Side-chain replacements in a minibinder against an SseB family protein

The target was an SseB family protein from a Gammaproteobacteria bacterium: MSTENSIDLNELLNQAHQGELEVDAFMSQFLQTQIFMPVTDPKDSDDSAPIGFQKSDKAVPLTLDTGEGFQVMILFSDPQQSKAFLQGFPEYTGGFIAEVPWMLERLGEGMGFSLNPNNENGIDFDPETVRQLLTLHQKQSQQS

The starting design was a 70-residue minibinder: LELLIEKVGNGRFIVFPSRFGKKIRIYVVITEGENPNIKAKAIEIDDDEEGWKKAFEKIKKIYEEFKKKQ

Predicted starting complex, target first:
């Protein structure tokens, strides 16, 4: 059987949680996956905005300011994983699937992320780890 | 400890844990729906009885302070 699709992020996270995967192997595979990014519209958007999903200018990702000099973006392996969590953030009614490298390029300086925060397979990434992921991505892109 | 969401007045008190290496990082969020600057407090503990006990005490203090403001 030939699997032509992407890596299963939930299985990858389970392997990492169980200690079955070294960090650099996780990072390499994670860069080939997709994540669900919850978003909200700014309240001051005009009423003529297109119905449904909005692109970058209007979408505001769910981020937390830790007060320790960095922020954390909340991400999920798929929309189903987000449902219970987003009950605490009802303003975040939208979202989209994004490639991990695309998401990493949108993170600001000093940002980390929390992936699947209400799941046992969840993992937090600090800003240094995000920087390492970006460096690895750039290296892989130069080799293609 | 799992996801906790409690509405108090116009605000919400949200607590959730996440893994950060061998540590547990617990986020405590109090929000009234602001964006993008939702504030949180991060509590890092060892995943053992003493660690969770410390976290629970800190969370209770934060919760009581939040309730006073409502």
């Amino acid at each position: 059987m030939s699997t032509e699709n992407s890596i299963d992020l939930n299985e990858l996270l389970n392997q990492a949680h169980q200690g079955e995967l070294e960090v650099d192997a996780f990072m390499s595979q994670f860069l080939q996956t997709q994540i669900f990014m919850p978003v909200t519209d700014p309240k001051d958007s005009d009423d003529s905005a297109p119905i449904g999903f909005q692109k970058s200018d209007k979408a505001v990702p769910l981020t937390l300011d830790t007060g320790e000099g960095f922020q954390v973006m909340i991400l999920f392996s798929d929309p189903q994983q987000s449902k219970a969590f987003l009950q605490g953030f009802p303003e975040y009614t939208g979202g989209f699937i994004a490639e991990v490298p695309w998401m990493l390029e949108r993170l600001g300086e000093g940002m980390g992320f929390s992936l699947n925060p209400n799941n046992e397979n969840g993992i937090d990434f600090d800003p240094e780890t995000v920087r390492q992921l970006l460096t690895l991505h750039q290296k892989q892109s130069q080799q293609s | 400890l799992e996801l906790l969401i409690e509405k108090v007045g116009n605000g919400r008190f949200i607590v959730f844990p996440s893994r950060f290496g061998k540590k547990i990082r617990i986020y405590v969020v109090i929000t009234e729906g602001e964006n993008p600057n939702i504030k949180a407090k991060a509590i890092e503990i060892d995943d053992d009885e003493e660690g969770w006990k410390k976290a629970f005490e800190k969370i209770k203090k934060i919760y009581e302070e939040f309730k006073k403001k409502q």

All structures and binding outcomes here were predicted by computation, and none was measured experimentally.

Trial 1 made the replacements I5L/V29F/I38L in the binder, and computed binding fell sharply. In the starting design, I5 lay against target Q87 and G88, while V29 and I38 shared a hydrophobic patch formed by target L64 and F89. The variant could not be placed reliably on the target. A phenyl ring may have crowded that patch, but the three changes could not be separated.

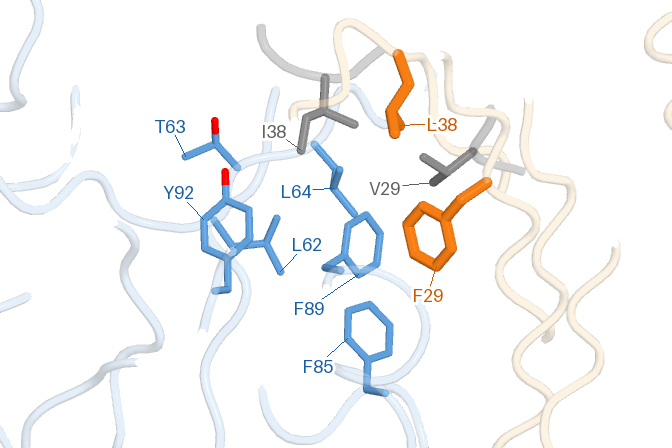
Binder I38L and V29F near target L64, F85, F89 and Y92, with old side chains in gray, new ones in orange and target residues in blue. These views use one predicted model apiece and draw its polar contacts as dashes; the text follows the consensus of the predictions, so the two can differ.

Trial 2, I14Y/F16L/Y27K, also made the modelled interaction much weaker. Binder I14 had rested on target G88 and F89, and F16 on L64, F85 and P117. Binder Y27 had covered target L64 and V72 while hydrogen-bonding to D124. No dependable complex emerged, plausibly because two aromatic rings were lost from the middle of the interface.

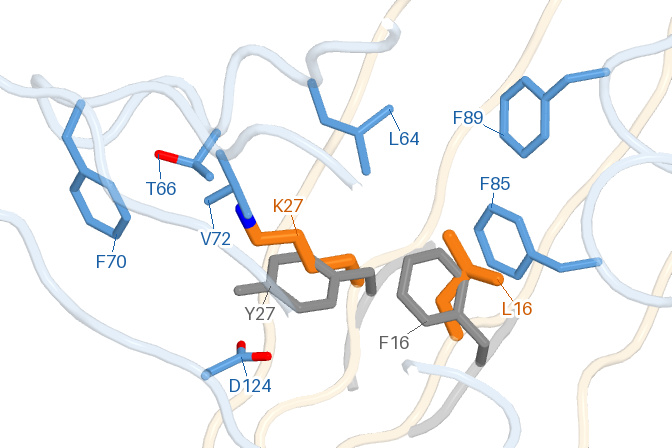
Binder F16L and Y27K, overlaid on the earlier pose, near target L64, V72, F85 and D124.

With L3H/Y27R/A42R in trial 3, computed binding dropped steeply. Binder L3 had contacted target F85 and N118, and A42 had only grazed E68. Arginine at position 27 could in principle pair with target D124, but it is a poor substitute for a ring lying on nonpolar residues. The variant's placement was too uncertain to test that explanation.

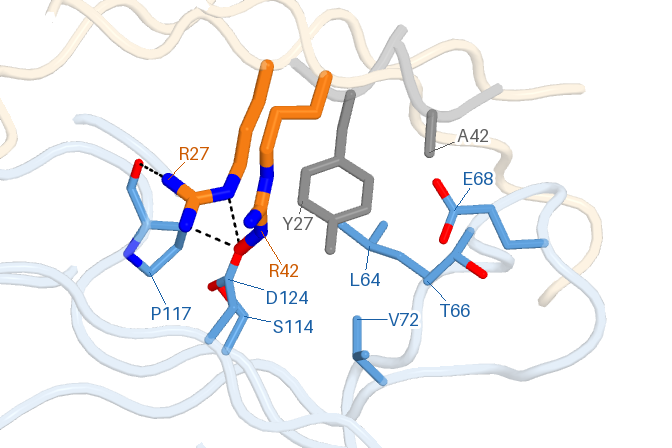
Binder Y27R and A42R near target L64, E68, V72 and D124.

Trial 4 introduced P17K alone, and the modelled interaction became stronger. Binder P17, in the second strand, had merely brushed target P117, whereas K17 formed a backbone-to-backbone hydrogen bond with target N118. Proline has no amide hydrogen and restricts strand geometry, so its removal probably mattered more than the new charge. Binder F16 also reached target N118, although L3 lost its packing there and S18 its hydrogen bond to target S114. This variant became the running best.

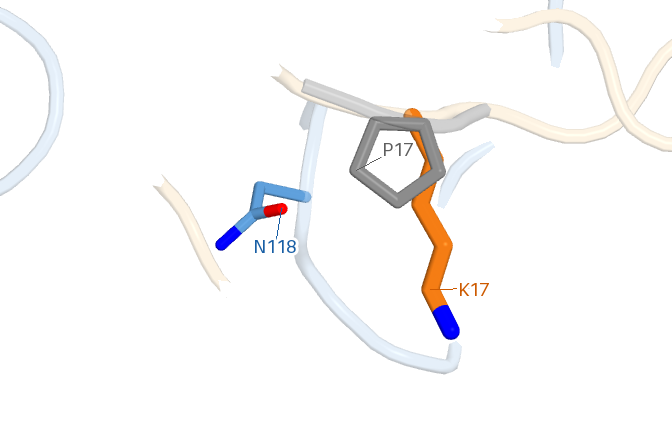
Binder P17K beside target N118.

In trial 5, R19A/V29K sent computed binding far below the running best. Binder R19 had lain against target H17 and hydrogen-bonded to it, with its backbone bonded to D124. Alanine removed most of that side chain, while lysine at position 29 brought a charge to the site facing target L64 and F89. Either could explain why no clear binding mode remained.

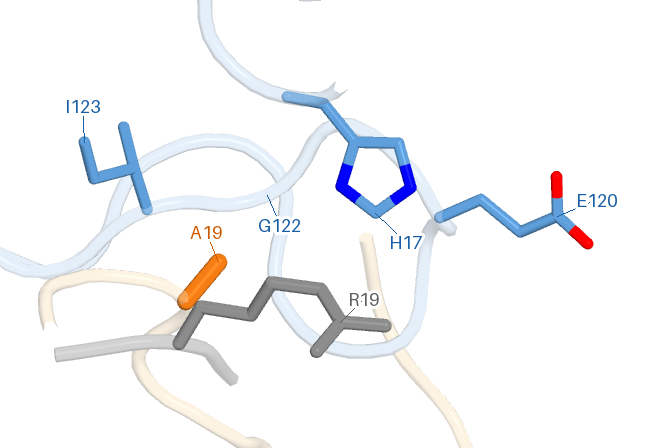
Binder R19A, overlaid on the earlier pose, near target H17, E120 and G122.

Trial 6 tested G33Y/N37H/A40Y, and the modelled interaction weakened greatly. Binder positions 33 and 37 went from marginal contacts to no consistent ones. Binder A40 had touched target L64 and made a backbone hydrogen bond with D65, but Y40 only skimmed D65. Binder I38 also lost its backbone bond to D65 and its contact with target Y92. The bulky tyrosine at position 40 may have pried the binder's fourth strand away from the target's strand.

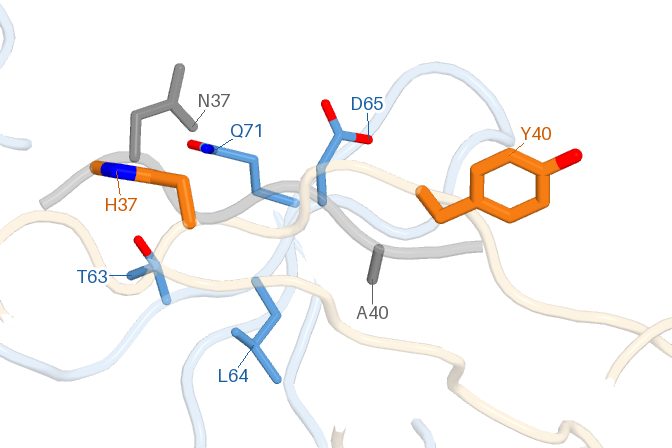
Binder A40Y and N37H near target L64, D65 and Q71.

A large fall in computed binding followed S18L/R25F/I38L in trial 7. Binder S18 had hydrogen-bonded to target D124, and R25 had formed a salt bridge with the same aspartate. Neither leucine nor phenylalanine can satisfy a carboxylate in those ways. That loss was a likely cause, though the complex was poorly defined and I38L could have contributed.

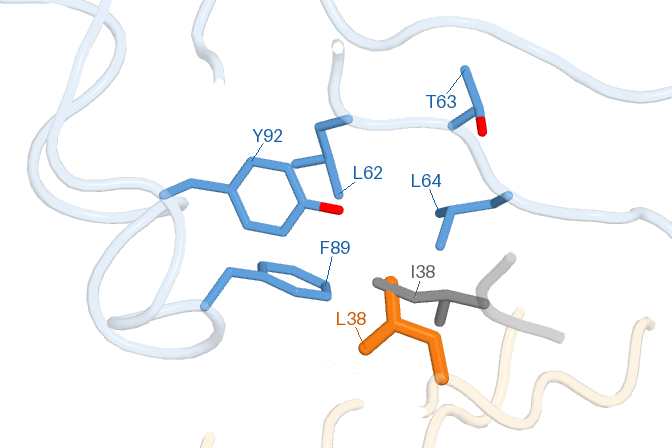
Binder I38L near target L64, F89 and Y92.

Trial 8 made the single replacement R12E, and computed binding went down substantially. Binder R12 had donated a hydrogen bond to the backbone of target G88, lain against P90 and formed a salt bridge with E91. Glutamate kept only faint contacts with target Q87, G88 and P90. The charge reversal removed both polar interactions and probably added repulsion from E91.

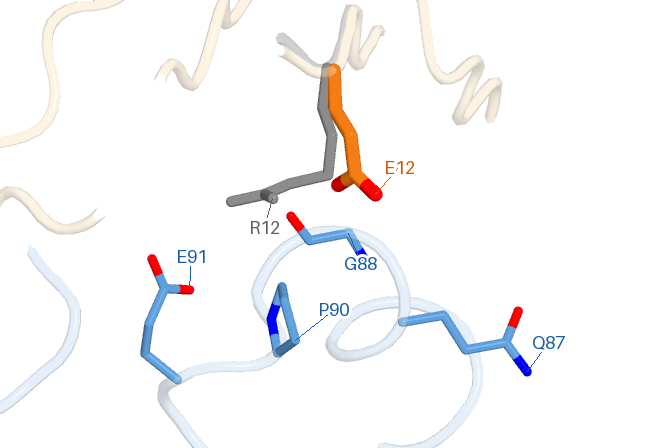
Binder R12E near target Q87, G88, P90 and E91.

R19A/R25I/Y27E, in trial 9, left the modelled interaction far weaker. Binder R19 had engaged target H17, and the side chains of R25 and Y27 had both bonded to target D124. The replacements removed these partners and put a negative charge near the aspartate, which likely explained the lack of a credible complex.

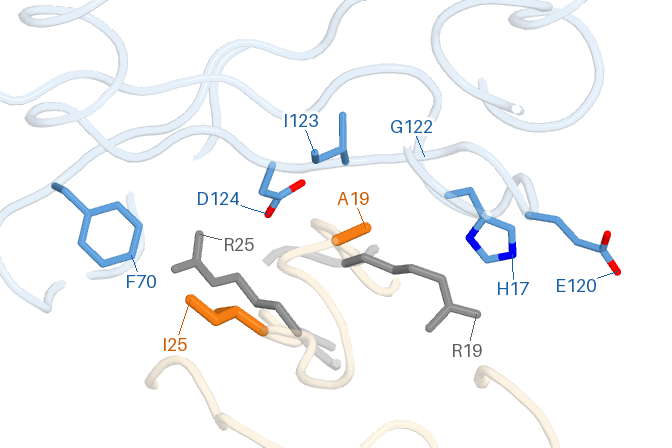
Binder R19A and R25I, overlaid on the earlier pose, near target H17, F70 and D124.

Trial 10 changed only G33A, and computed binding fell a long way. Binder G33, in a loop, had made just a glancing contact with target E91, so the contacts did not explain why the variant had no reliable placement. Glycine allows backbone angles that other residues resist, and the loop may have depended on them.

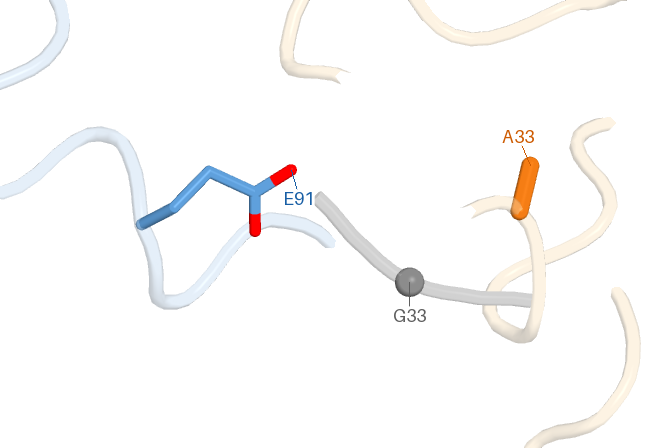
Binder G33A near target E91.

In trial 11, K7E/T31V raised computed binding. Binder position 7 had no regular contact with the target before or after. Position 31 went from none to a light touch on target F89 and E91, perhaps because valine suited the rim of the hydrophobic patch better than threonine. Elsewhere, binder R25 gained a salt bridge with target E68 and closer contact with D124, while F16 lost contact with target N118. Neither replacement could be credited alone, and both entered the running best.

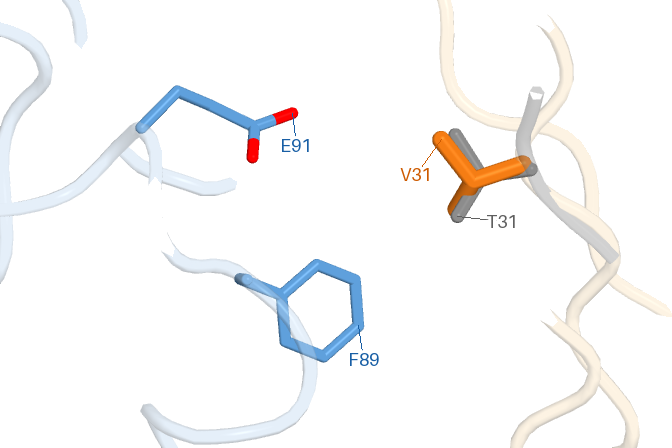
Binder T31V near target F89 and E91.

Trial 12, L3F/I38K, made the modelled interaction weaker. Binder F3 added a contact with target A84 but lacked the backbone hydrogen bond that L3 now made to N118. Binder K38 kept the isoleucine's contacts, reached target L62 and Y92, and formed a salt bridge with E91. The cost of holding a charge beside a hydrophobic patch may have outweighed these additions.

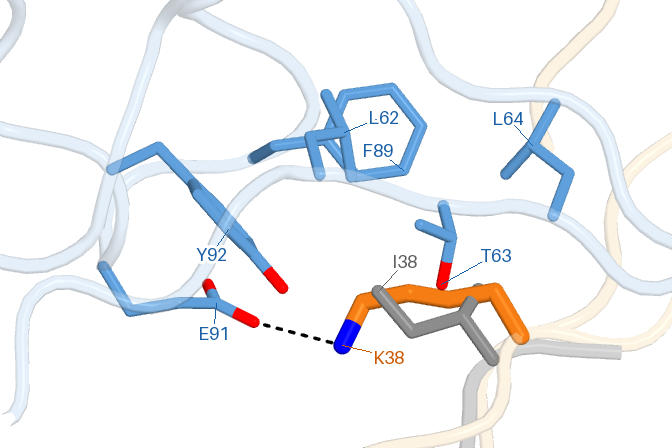
Binder I38K near target L62, L64, F89, E91 and Y92.

Computed binding also declined with V31Y/I38V/A42H in trial 13. Binder Y31 pressed more closely against target F89 and E91, and H42 met T66 and hydrogen-bonded to E68. However, the shorter V38 no longer reached target F89, and binder R25 lost its salt bridge to E68 and its packing against D124. The new contacts may have come at the expense of more useful ones.

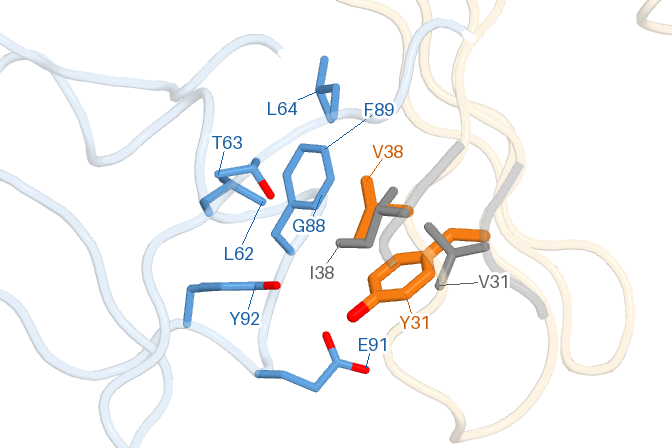
Binder I38V and V31Y near target L64, F89 and E91.

Trial 14 combined I14Y/F20Y, and the modelled interaction became much weaker. Binder I14 had fitted against target G88 and F89, and F20 had lain over D124 and D126. The variant had no well-defined position on the target. As in trial 2, tyrosine may have been too large for position 14, although the added hydroxyl at position 20 could not be ruled out.

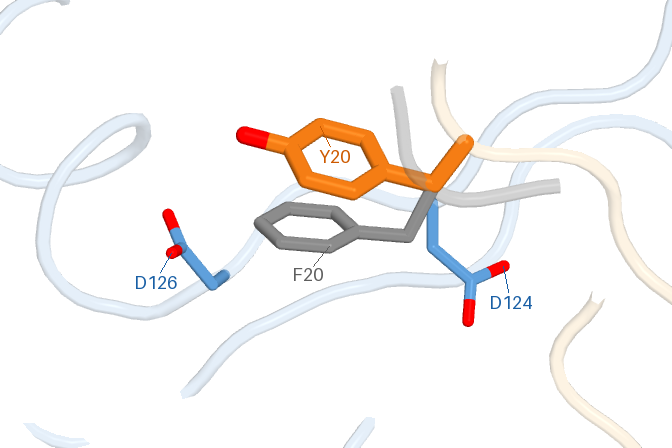
Binder F20Y, overlaid on the earlier pose, near target D124 and D126.

The lone replacement E32I in trial 15 lowered computed binding. Neither residue at this binder position made lasting contact with the target, so direct contacts offered no explanation. Elsewhere, binder K39 gained a salt bridge with target D65 and F16 regained N118, while R25 lost its packing against D124.

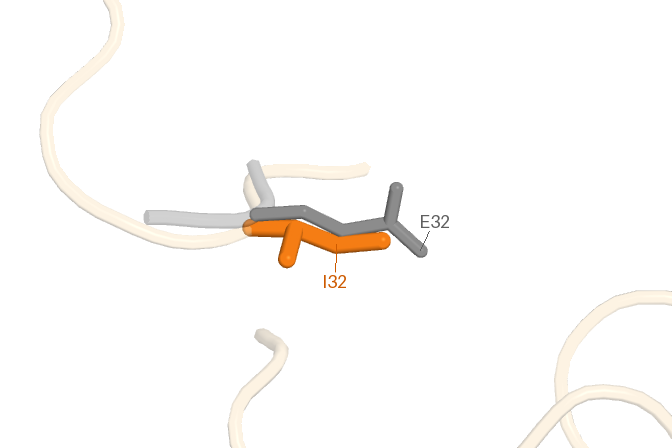
Binder E32I, with no target residue close enough to be drawn.

In trial 16, E2Q/R12F/I38L brought a large drop in computed binding. Binder position 2 still only grazed target N118, and L38 preserved the isoleucine's contacts with L64, F89 and D65. Binder F12 stayed against target P90 but could make neither the hydrogen bond to G88 nor the salt bridge to E91. Together with trial 8, this suggested that arginine's polar interactions were important here.

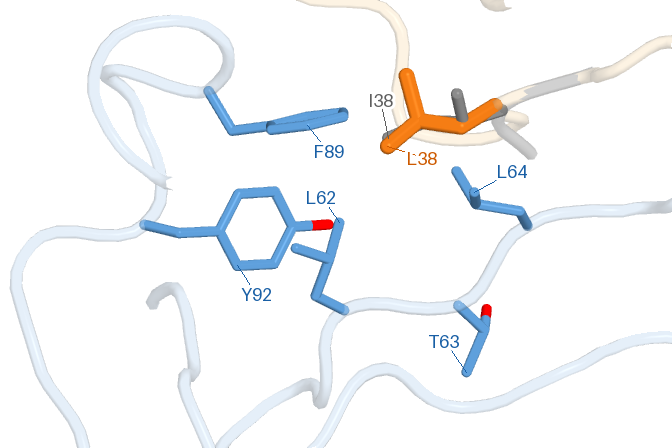
Binder I38L near target L64, F89 and Y92.

Trial 17 introduced E2R/I14W/S18K, and the modelled interaction weakened severely, leaving no trustworthy complex. Binder E2 had been peripheral, but tryptophan put another large ring at position 14, opposite target G88 and F89. Lysine replaced the small binder S18 that had bonded to target D124. Its charge was complementary, but its length may not have fitted.

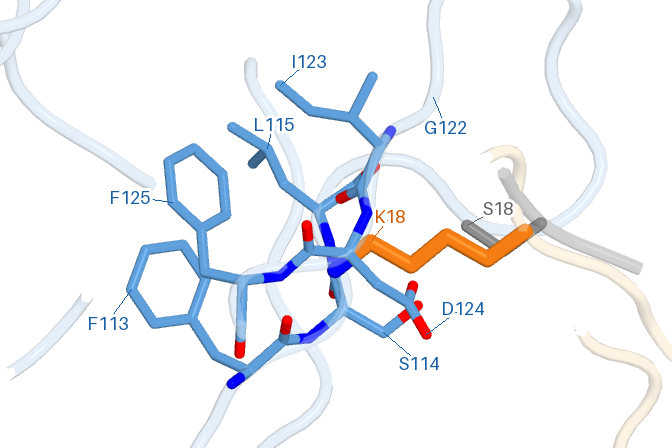
Binder S18K, overlaid on the earlier pose, near target S114, I123 and D124.

With G11S/R19F/A42I in trial 18, computed binding went up. Binder S11, like the glycine, stayed clear of the target. Binder F19 kept the contact with target H17 and the backbone bond to D124, and its ring also covered E120 and G122. Binder I42 settled against target T66, which alanine had scarcely reached, and Y27 regained contact with target L64. Better surface coverage probably helped, though no replacement was tested alone. All three joined the running best.

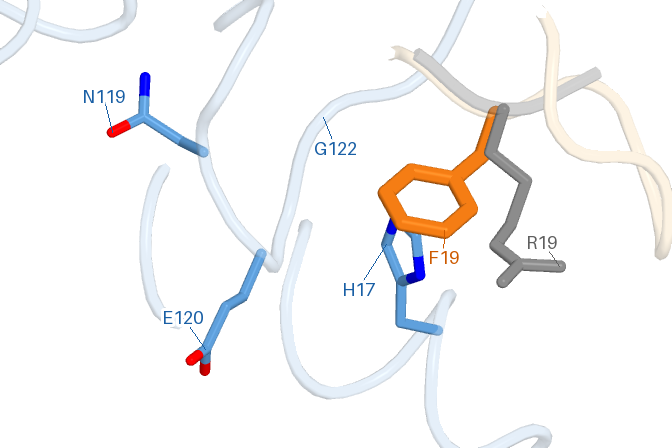
Binder R19F near target H17, N119, E120 and G122.

Trial 19, R25T/G33N/E34P, reduced computed binding. Binder R25 had formed salt bridges with target E68 and D124, whereas the short, neutral threonine hardly reached D124. Binder positions 33 and 34 lost their slight contact with target E91. Both the missing salt bridges and the altered loop were plausible causes.

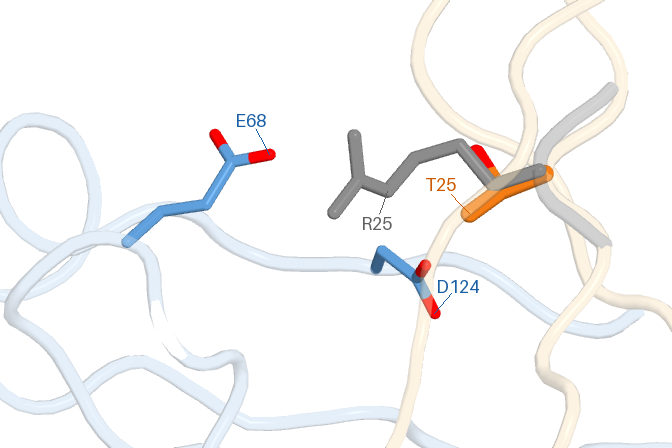
Binder R25T near target E68 and D124.

The best design overall came from trial 18 and carried K7E/G11S/P17K/R19F/T31V/A42I. Its predicted binding was far stronger than that of the starting design, and its interface was modelled with confidence.

Its sequence was: LELLIEEVGNSRFIVFKSFFGKKIRIYVVIVEGENPNIKAKIIEIDDDEEGWKKAFEKIKKIYEEFKKKQ

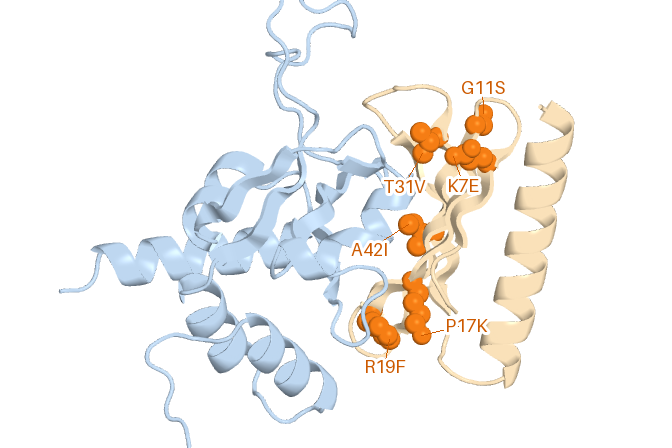
The whole final complex, with the target in pale blue, the binder in pale orange and side chains that differ from the start as orange spheres.

The predictions favored a binder that covered target L64, F85 and F89 with closely fitting nonpolar side chains: I14, F16, V29 and I38, flanked by L3 and I5. Backbone hydrogen bonds secured the edges, from binder positions 38 and 40 to target D65, from 17 to N118 and from 19 to D124. These appeared to suit a small residue at position 40 and a non-proline residue at 17. Binder F19 and I42 extended the covered surface toward target H17 and T66.

The target's acidic residues were best matched, in the models, by specific partners. Binder R12 paired with target E91 and the G88 backbone, and R25 bridged target E68 and D124. Binder S18 and Y27 supplied hydroxyl groups to D124, with F20 lying alongside.

The predictions argued most directly against charge reversal at binder position 12 and against replacing G33 or E32, even though those two had little or no target contact. Evidence from combined replacements also disfavored large rings at 14, 29 and 40, charges at 27, 29 and 38, and loss of the side chains that bonded to target D124. Additional contacts did not reliably raise computed binding when established ones were disturbed.